The target is the UPF0102 protein Mmar10_3014 from Maricaulis maris: MTRARRQAEARGRWAEWLAMAWLVAKGYRLLDHRARTAAGEIDLVARRGEYLVFIEVKARATRAEALDSIGPRQRGRITRAASIWRAPRSSLHHLHLRYDLVLVVPGRWPQHRRAAWVPGDSARDLL

The starting design is a 93-residue minibinder: DPIDYYMELFLNGNMDEEAFEEMGEEMEEYVRAMRRLERAEEEGGEEESEEARRLTRLARFIAYFIFYYYYYYFNGELPFPEEEEEEEEEEEQ

In silico complex, binder last:
């Protein structure tokens, strides 16, 4: 297999498919993909048990780069987008909200980080 | 039957990049179907919940084929199934 193809897989269309597959295999019901809202796009929305989960997929050459790509501004935008996405879906209002990351690095299985941040709190406190 | 289709591709050695992209598209279609059912489920219906469970089971099988191809792509060989406990670190992430 080639280095170029492995890089494309990590940074392109494969990363989101791998994330979806990983979550489905772990028992999540996927509810939306690339959900557009006035506050921005949400990569994945899923449900498991009593949780409604908003997931950001980060595909980079290294884990460090993937983590560096999701900062306070992007977390804030995703949180606002999640609020907009959720508002018209009253049947989901009873669920607990959670914000997750799925990190995709070439040649590695996806790394699913549950509760990667809480609105208005440090992501470091959740790891 | 999508499961039979992908199983035959796998058994005949025809699981290639096109098949992988088809599986990705199936996963996206699964999400579109679930999105439609979620809106209808707002009114509450066990038939709808049963359909959601059926779709999720299908998607889970597709997910396993996606992982199988991904492992093969990076390792050049199929996963070795008899050492499943030895492989737990890869699945506990």
């Amino acid at each position: 297999m080639t280095r170029a193809r492995r890089q494309a897989e990590a940074r392109g269309r494969w990363a989101e498919w791998l994330a979806m597959a990983w979550l489905v295999a772990k028992g999540y019901r996927l509810l939306d993909h690339r959900a557009r809202t006035a506050a921005g796009e949400i990569d994945l929305v899923a449900r498991r048990g009593e949780y409604l989960v908003f997931i950001e997929v980060k595909a980079r050459a290294t884990r460090a780069e993937a983590l560096d790509s999701i900062g306070p501004r992007q977390r804030g935008r995703i949180t606002r987008a999640a609020s907009i996405w959720r508002a018209p879906r009253s049947s989901l209002h009873h669920l607990h909200l959670r914000y997750d990351l799925v990190l995709v690095v070439p040649g590695r299985w996806p790394q699913h980080r549950r509760a990667a941040w809480v609105p208005g709190d440090s992501a470091r406190d959740l790891l | 039957d999508p499961i039979d289709y992908y199983m035959e591709l796998f058994l005949n050695g025809n699981m290639d990049e096109e098949a992988f992209e088809e599986m990705g598209e199936e996963m996206e279609e699964y999400v579109r179907a679930m999105r439609r059912l979620e809106r209808a489920e707002e009114e509450g219906g066990e038939e709808e919940s049963e359909e959601a469970r059926r779709l999720t089971r299908l998607a889970r099988f597709i997910a396993y084929f996606i992982f199988y191809y991904y492992y093969y792509y990076f390792n050049g060989e199929l996963p070795f199934p008899e050492e499943e406990e030895e492989e737990e670190e890869e699945e506990e992430q």

The binder's second and third helices lie across a target helix bearing W14, W17, A21 and W22. On one side they reach the target's strand residues R29 to H33, and on the other its loop from P106 to W109. All structures and binding effects here are computed, not observed. Each design edits the best one so far, called the template.

## Design 1: Charges and an alanine

Binder E21 forms a salt bridge with target R13, M27 lies against target M20 and A21, E38 meets target L31 and L92, and A59 grazes target V24. What do E21D, M27E, E38A and A59K do?

Predicted binding is much weaker, and no reliable pose emerges. Putting charges beside nonpolar target residues may be costly.

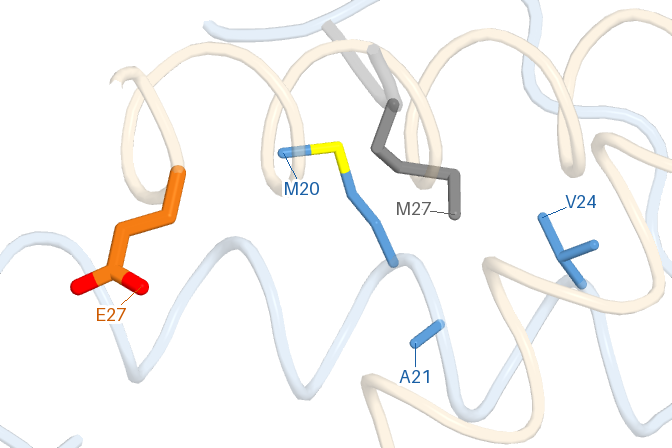
M27E overlaid on the earlier pose near target M20, A21 and V24, with the old side chain gray, the new one orange and the target blue. In every panel, a dashed line is a polar contact in that particular model; some don't hold up in repeat predictions, and the text doesn't count them.

## Design 2: Salt bridges and a tyrosine

Binder E21 and E41 pair with target R13 and R29, while Y73 rests on target W14. How does the template take E21D, E41R and Y73D?

It scores far below its former self, without a dependable pose. Position 41 now shares its former partner's charge, and aspartate is probably a poor neighbor for tryptophan.

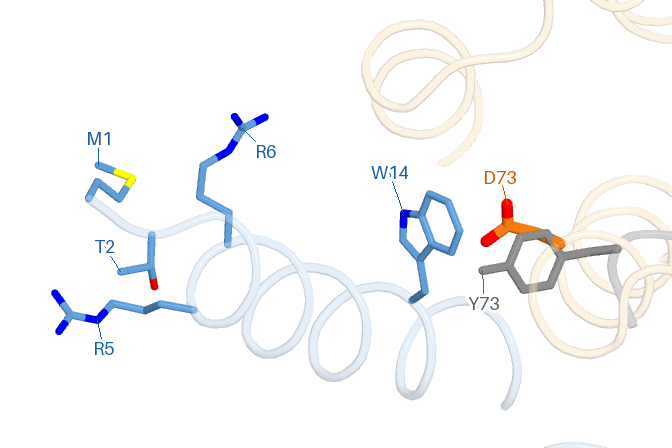
Y73D near target R5, R6 and W14.

## Design 3: Methionines and a hydroxyl

Binder E25 brushes target W17, M34 leans on target R29, and F74 covers target P106 and G107. Do E25M, M34Q and F74Y help?

They are predicted to impair binding severely. The binder's placement becomes uncertain, so contacts cannot explain the loss.

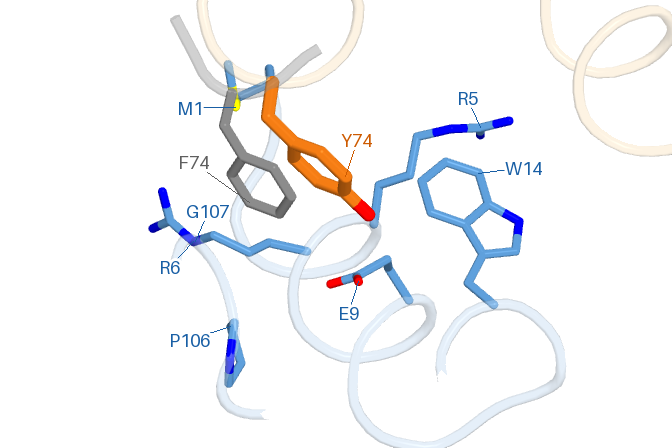
F74Y overlaid on the earlier pose near target W14, P106 and G107.

## Design 4: Two phenylalanines

Binder M27 and A63 both touch target A21, and E41 pairs with target R29. What comes of M27F, E41D and A63F?

The design falls far below the template and has no convincing pose. A ring may not fit where alanine sat against the target helix.

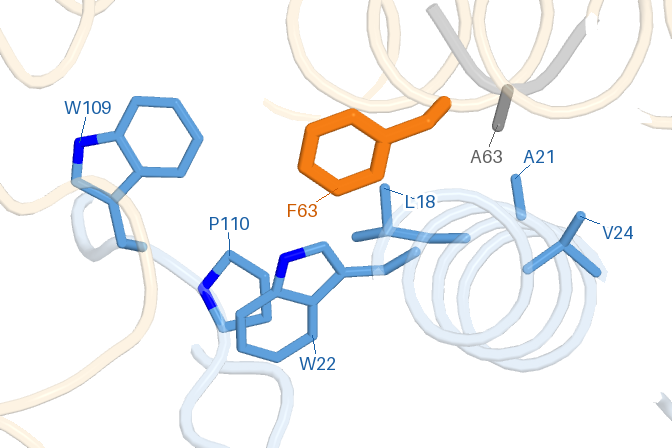
A63F near target L18, A21, W22 and V24.

## Design 5: Neighboring tyrosines

Binder Y70 touches target L18, R108 and W109 and hydrogen-bonds to the loop's backbone. Binder Y71 also meets target W109, E90 skims it, and M34 touches target R29. What about M34Q, Y70N, Y71M and E90M?

Predicted binding is weaker. In a shifted pose, Q34 hydrogen-bonds to target R29 and N70 keeps a bond to target G107, but none of the new residues holds target W109. Uncovering that ring is a plausible cost.

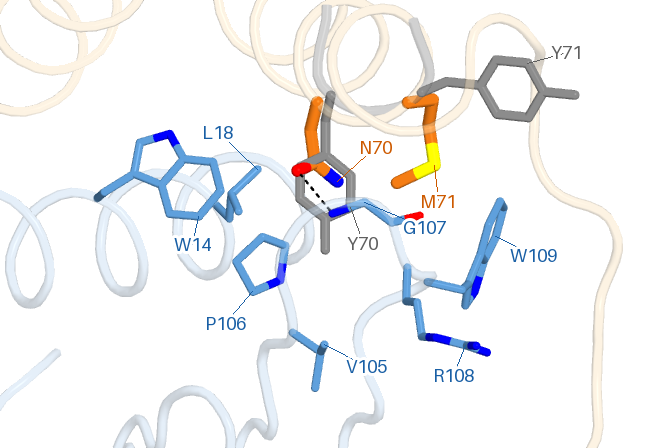
Y70N and Y71M near target L18, G107, R108 and W109.

## Design 6: Along the second helix

Binder F20 touches target W14 and W17, E21 pairs with target R13, and E42 hydrogen-bonds to target S90. Binder E91 has no lasting contact. How do F20I, E21A, E42Y and E91Q fare?

Together they score far below the template. The pose moves, I20 misses target W17, and both the salt bridge and the serine bond disappear. These losses may add up.

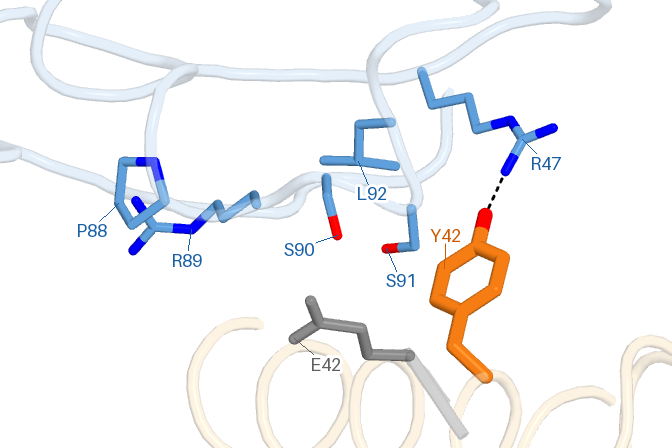
E42Y near target R89, S90 and S91.

## Design 7: Methionine, histidine, leucine

Binder E38 sits against target L31 and L92, Y71 touches target W109, and E88 has no regular partner. What follows from E38M, Y71H and E88L?

Predicted binding is stronger, and this becomes the template. The pose shifts, with M38 meeting target L31, W85 and R89. H71 retains target W109, while L88 makes no stable contact. Methionine probably suits its largely greasy pocket better than glutamate, though the edits are not tested separately.

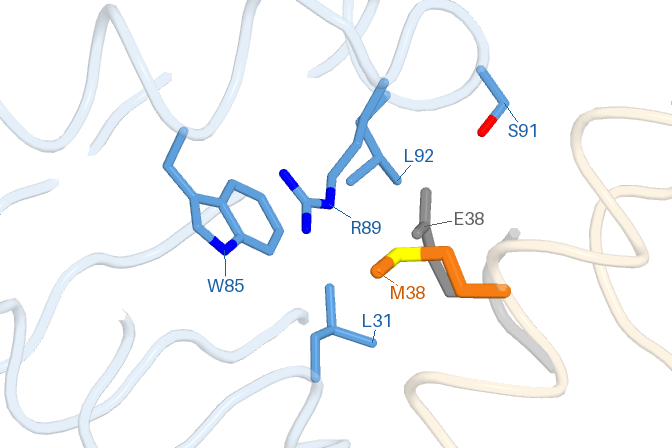
E38M near target L31, W85 and R89.

## Design 8: Around the arginines

Binder E42 now touches target R89, E47 and E48 pair with target R47 and R29, and R60 grazes target V24 and G27. Is anything gained by E42D, E47Q, E48L and R60M?

No, predicted binding drops sharply, leaving no trustworthy pose. Removing acids that face target arginines is a likely contributor.

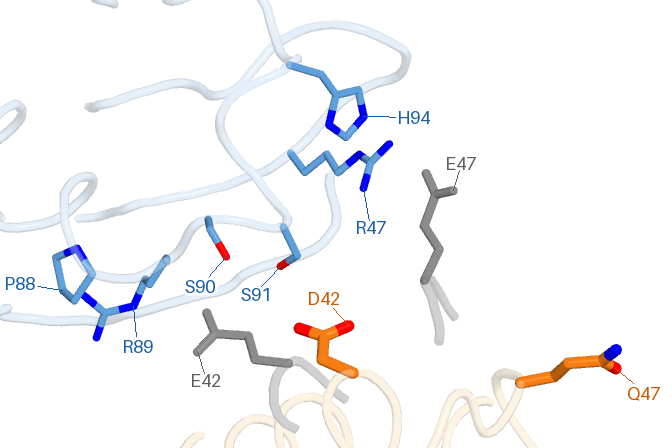
E42D and E47Q near target R47, R89 and S91.

## Design 9: Larger side chains

Binder V31 nestles against target L30, D32 and H33, A59 brushes target V24, and F74 covers target P106 and G107. What happens with V31Y, A59V and F74W?

The result scores far below the template, with no credible pose. Every edit adds bulk, so crowding is a reasonable guess.

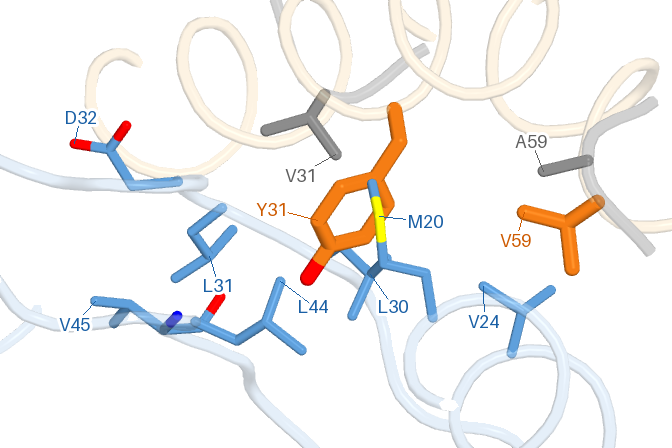
V31Y and A59V overlaid on the earlier pose near target V24, L30 and D32.

## Design 10: Along the third helix

Binder S49 has no lasting contact, Y64 grazes target A25, and F67 touches target A21, W22, A25 and W109. How do S49E, Y64F and F67L compare?

They are predicted to improve binding, and all carry forward. E49 forms a salt bridge with target R29, L67 keeps the old contacts except target A25, and F64 has no firm partner. The new charge pair may help, as may a closer fit that brings binder A63 against target V24.

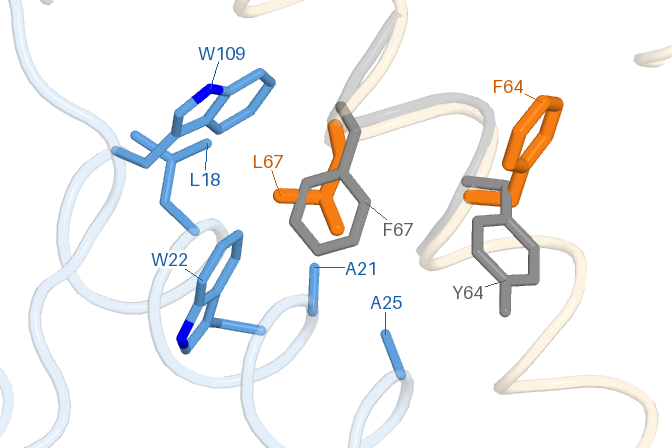
F67L and Y64F near target A21, W22, A25 and W109.

## Design 11: Second and fourth helices

Binder E28 pairs with target R13, hydrogen-bonds to target W17 and touches target H33. Binder A33, E84 and E91 lack consistent contacts. What do E28I, A33E, E84V and E91D bring?

The design scores above the template and replaces it. In a shifted pose, I28 lies against target W17, M20 and H33, V84 meets target W109, and E33 stays unengaged. D91 hydrogen-bonds to target W22 and the backbone of target H112, and forms a salt bridge with target K26. The gain plausibly comes from anchoring the fourth helix and adding nonpolar contact.

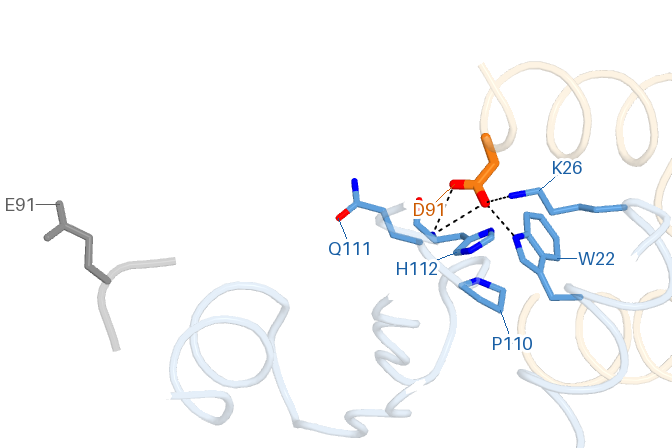
E91D near target W22, K26 and H112, with the old binder overlaid on the new pose.

## Design 12: A charge reversal

Binder E17 touches target W14, R35 touches target D32, F64 now meets target A25, and D91 holds target W22, K26 and H112. Where do E17D, R35Y, F64Y and D91K lead?

Predicted binding is far weaker. D17 and Y64 keep their partners and Y35 gains a hydrogen bond to target R89, but K91 has only a backbone bond to target R114. Losing the aspartate's network probably outweighs the gains.

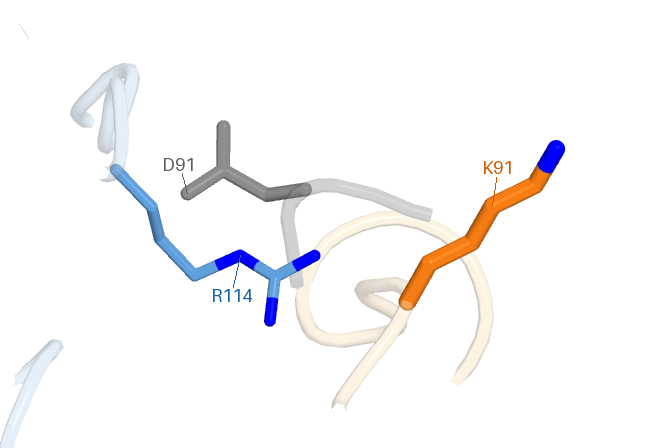
D91K near target R114, with the old binder overlaid on the new pose.

## Design 13: Three trims and a tryptophan

Binder M34 touches target R29, R60 hydrogen-bonds to the backbone of target A25, L88 now lies against target W22, A25 and K26, and E92 pairs with target K26 and R48. What is the effect of M34A, R60Q, L88W and E92G?

They are predicted to impair binding greatly. A34 leaves target R29, Q60 loses the backbone bond, W88 keeps only target K26, and G92 cannot form salt bridges. The damage is probably shared.

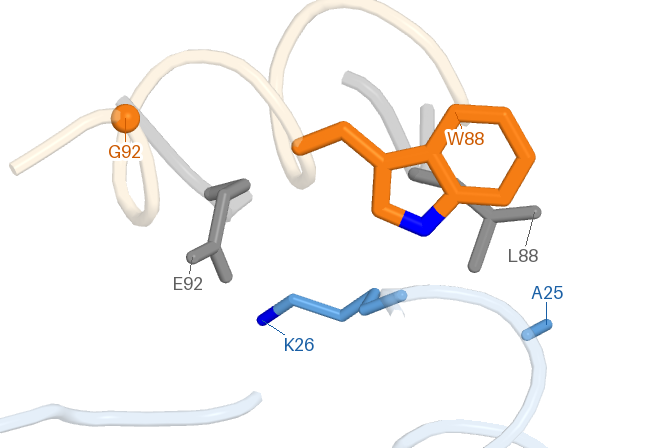
E92G and L88W near target A25 and K26, with the old binder overlaid on the new pose.

## Design 14: Glycine and proline

Binder E42 touches target R89 and S91, E49 pairs with target R29, R60 holds target V24 and A25, and L67 meets target A21, W22 and W109. How do E42G, E49P, R60S and L67F score?

They land far below the template. G42 and P49 lose their contacts and S60 only grazes target V24, although F67 adds target L18. Glycine and proline may also unsettle their helices.

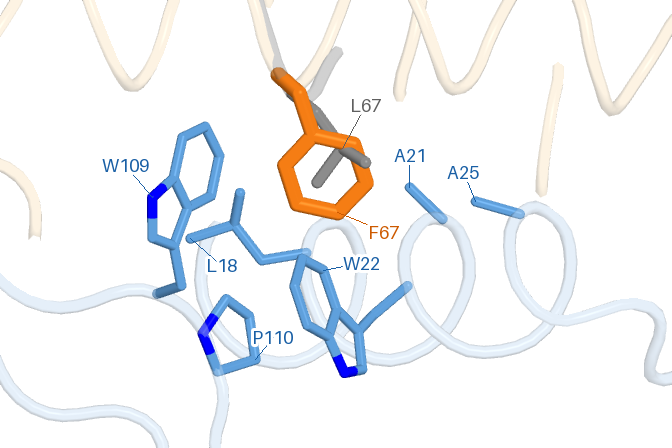
L67F near target L18, A21, W22 and W109.

## Design 15: The middle of the interface

Binder I28 touches target W17, M20 and H33, Y30 hydrogen-bonds to the backbone of target L30, and I66 and L67 flank target A21. What do I28V, Y30K, I66L and L67R change?

Predicted binding weakens drastically, and no clear pose remains. Burying arginine in the nonpolar center is one likely cause.

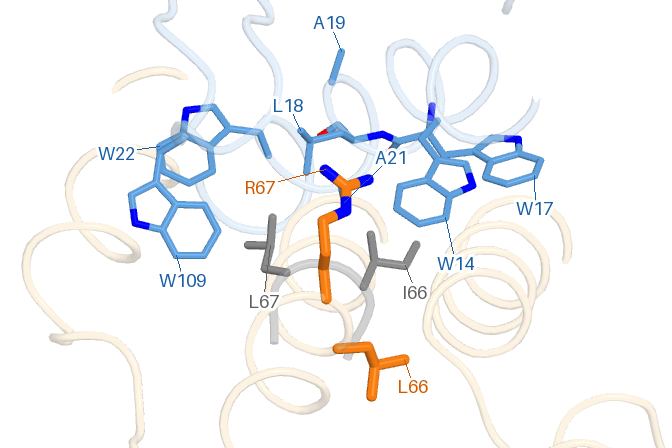
L67R and I66L overlaid on the earlier pose near target L18, A21, W22 and W109.

## Design 16: Similar side chains

Binder M34 touches target R29, D91 holds target W22, K26 and H112, and Q93 makes a backbone bond to target R114. Do M34Q, D91E and Q93E matter?

Yes, the design scores far below the template. Q34 still touches target R29, but E91 merely brushes target R48 and E93 disengages. Side-chain length at 91 seems to matter as well as charge.

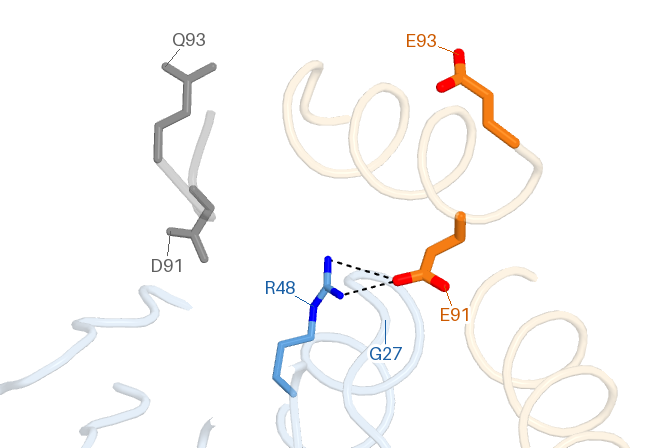
D91E and Q93E near target G27 and R48, with the old binder overlaid on the new pose.

## Design 17: Loop contacts and the tail

Binder Y70 hydrogen-bonds to the backbone of target V105, G107 and R108, E92 pairs with target K26 and R48, and Q93 bonds to target R114. What results from Y70K, E92V and Q93W?

Predicted binding is weaker. K70 still touches target L18 and W109 but bonds only to target R108, while V92 and W93 lose hold. New contacts from binder L78 and P79 to the target loop apparently fall short of compensating.

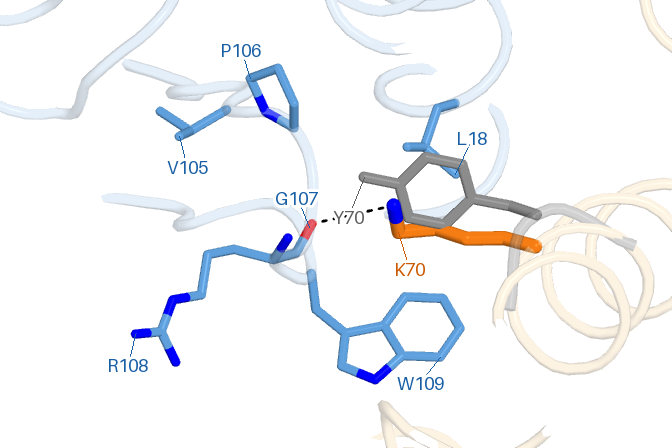
Y70K near target L18, V105, G107, R108 and W109.

## Design 18: Nonpolar replacements

Binder R60 bonds to the backbone of target A25, Y70 grips the target loop, Y73 touches target W14, and D91 holds target W22, K26 and H112. How do R60V, Y70F, Y73I and D91A perform?

They are predicted to impair binding heavily. V60 keeps only target V24, F70 keeps only target L18, and I73 and A91 disengage. These side chains cannot hydrogen-bond, which probably explains part of the loss.

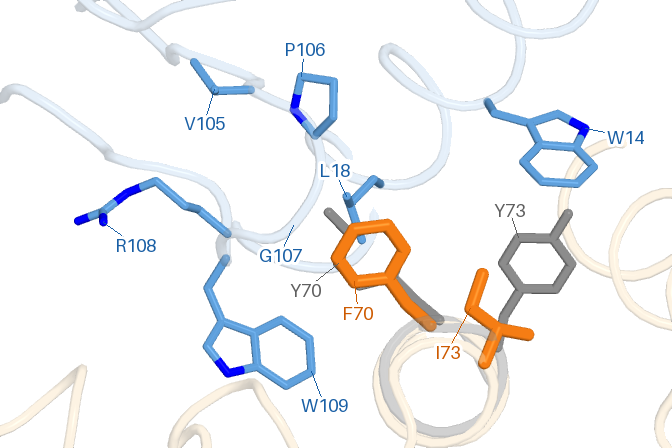
Y70F and Y73I near target W14, L18, V105 and G107.

## What the target wants

The best overall is design 11, which includes the edits of designs 7 and 10: DPIDYYMELFLNGNMDEEAFEEMGEEMIEYVREMRRLMRAEEEGGEEEEEEARRLTRLARFIAFFILYYYHYYFNGELPFPEEVEEELEEDEQ

It scores far above the start, with a confidently predicted interface.

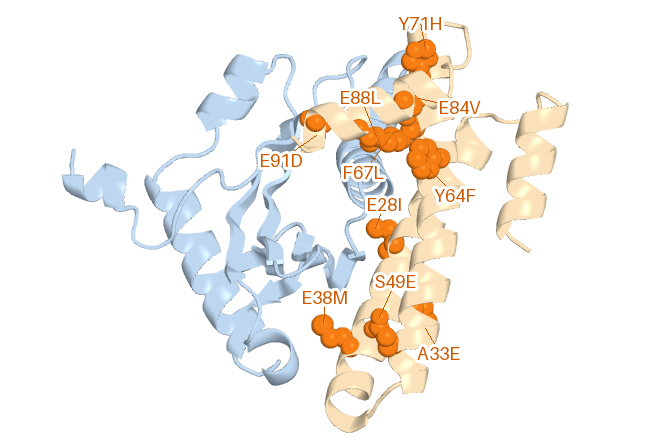
The final complex, with the target pale blue, the binder pale orange and side chains that differ from the start as orange spheres.

Because edits come in groups, preferences at single positions are inferences. The predictions favor a nonpolar center: binder F20, I28 and Y73 at the target's W14 and W17, and a small A63 with I66 and L67 around target A21. They also favor binder M38 beside target L31 and W85, and a compact V31 against the strand.

At the edges, the predictions favor well-placed polar groups. Binder Y70 offers both a ring and hydrogen bonding to the target loop, and R60 reaches the backbone of target A25. Acids at binder 21, 49 and 92 meet the target's R13, R29 and K26 with R48, while a short aspartate at 91 fits among target W22, K26 and H112.

The changes to avoid, by these predictions, are charges in the nonpolar center, extra bulk at binder 31 or 63, and replacements for Y70 or D91, even close chemical relatives.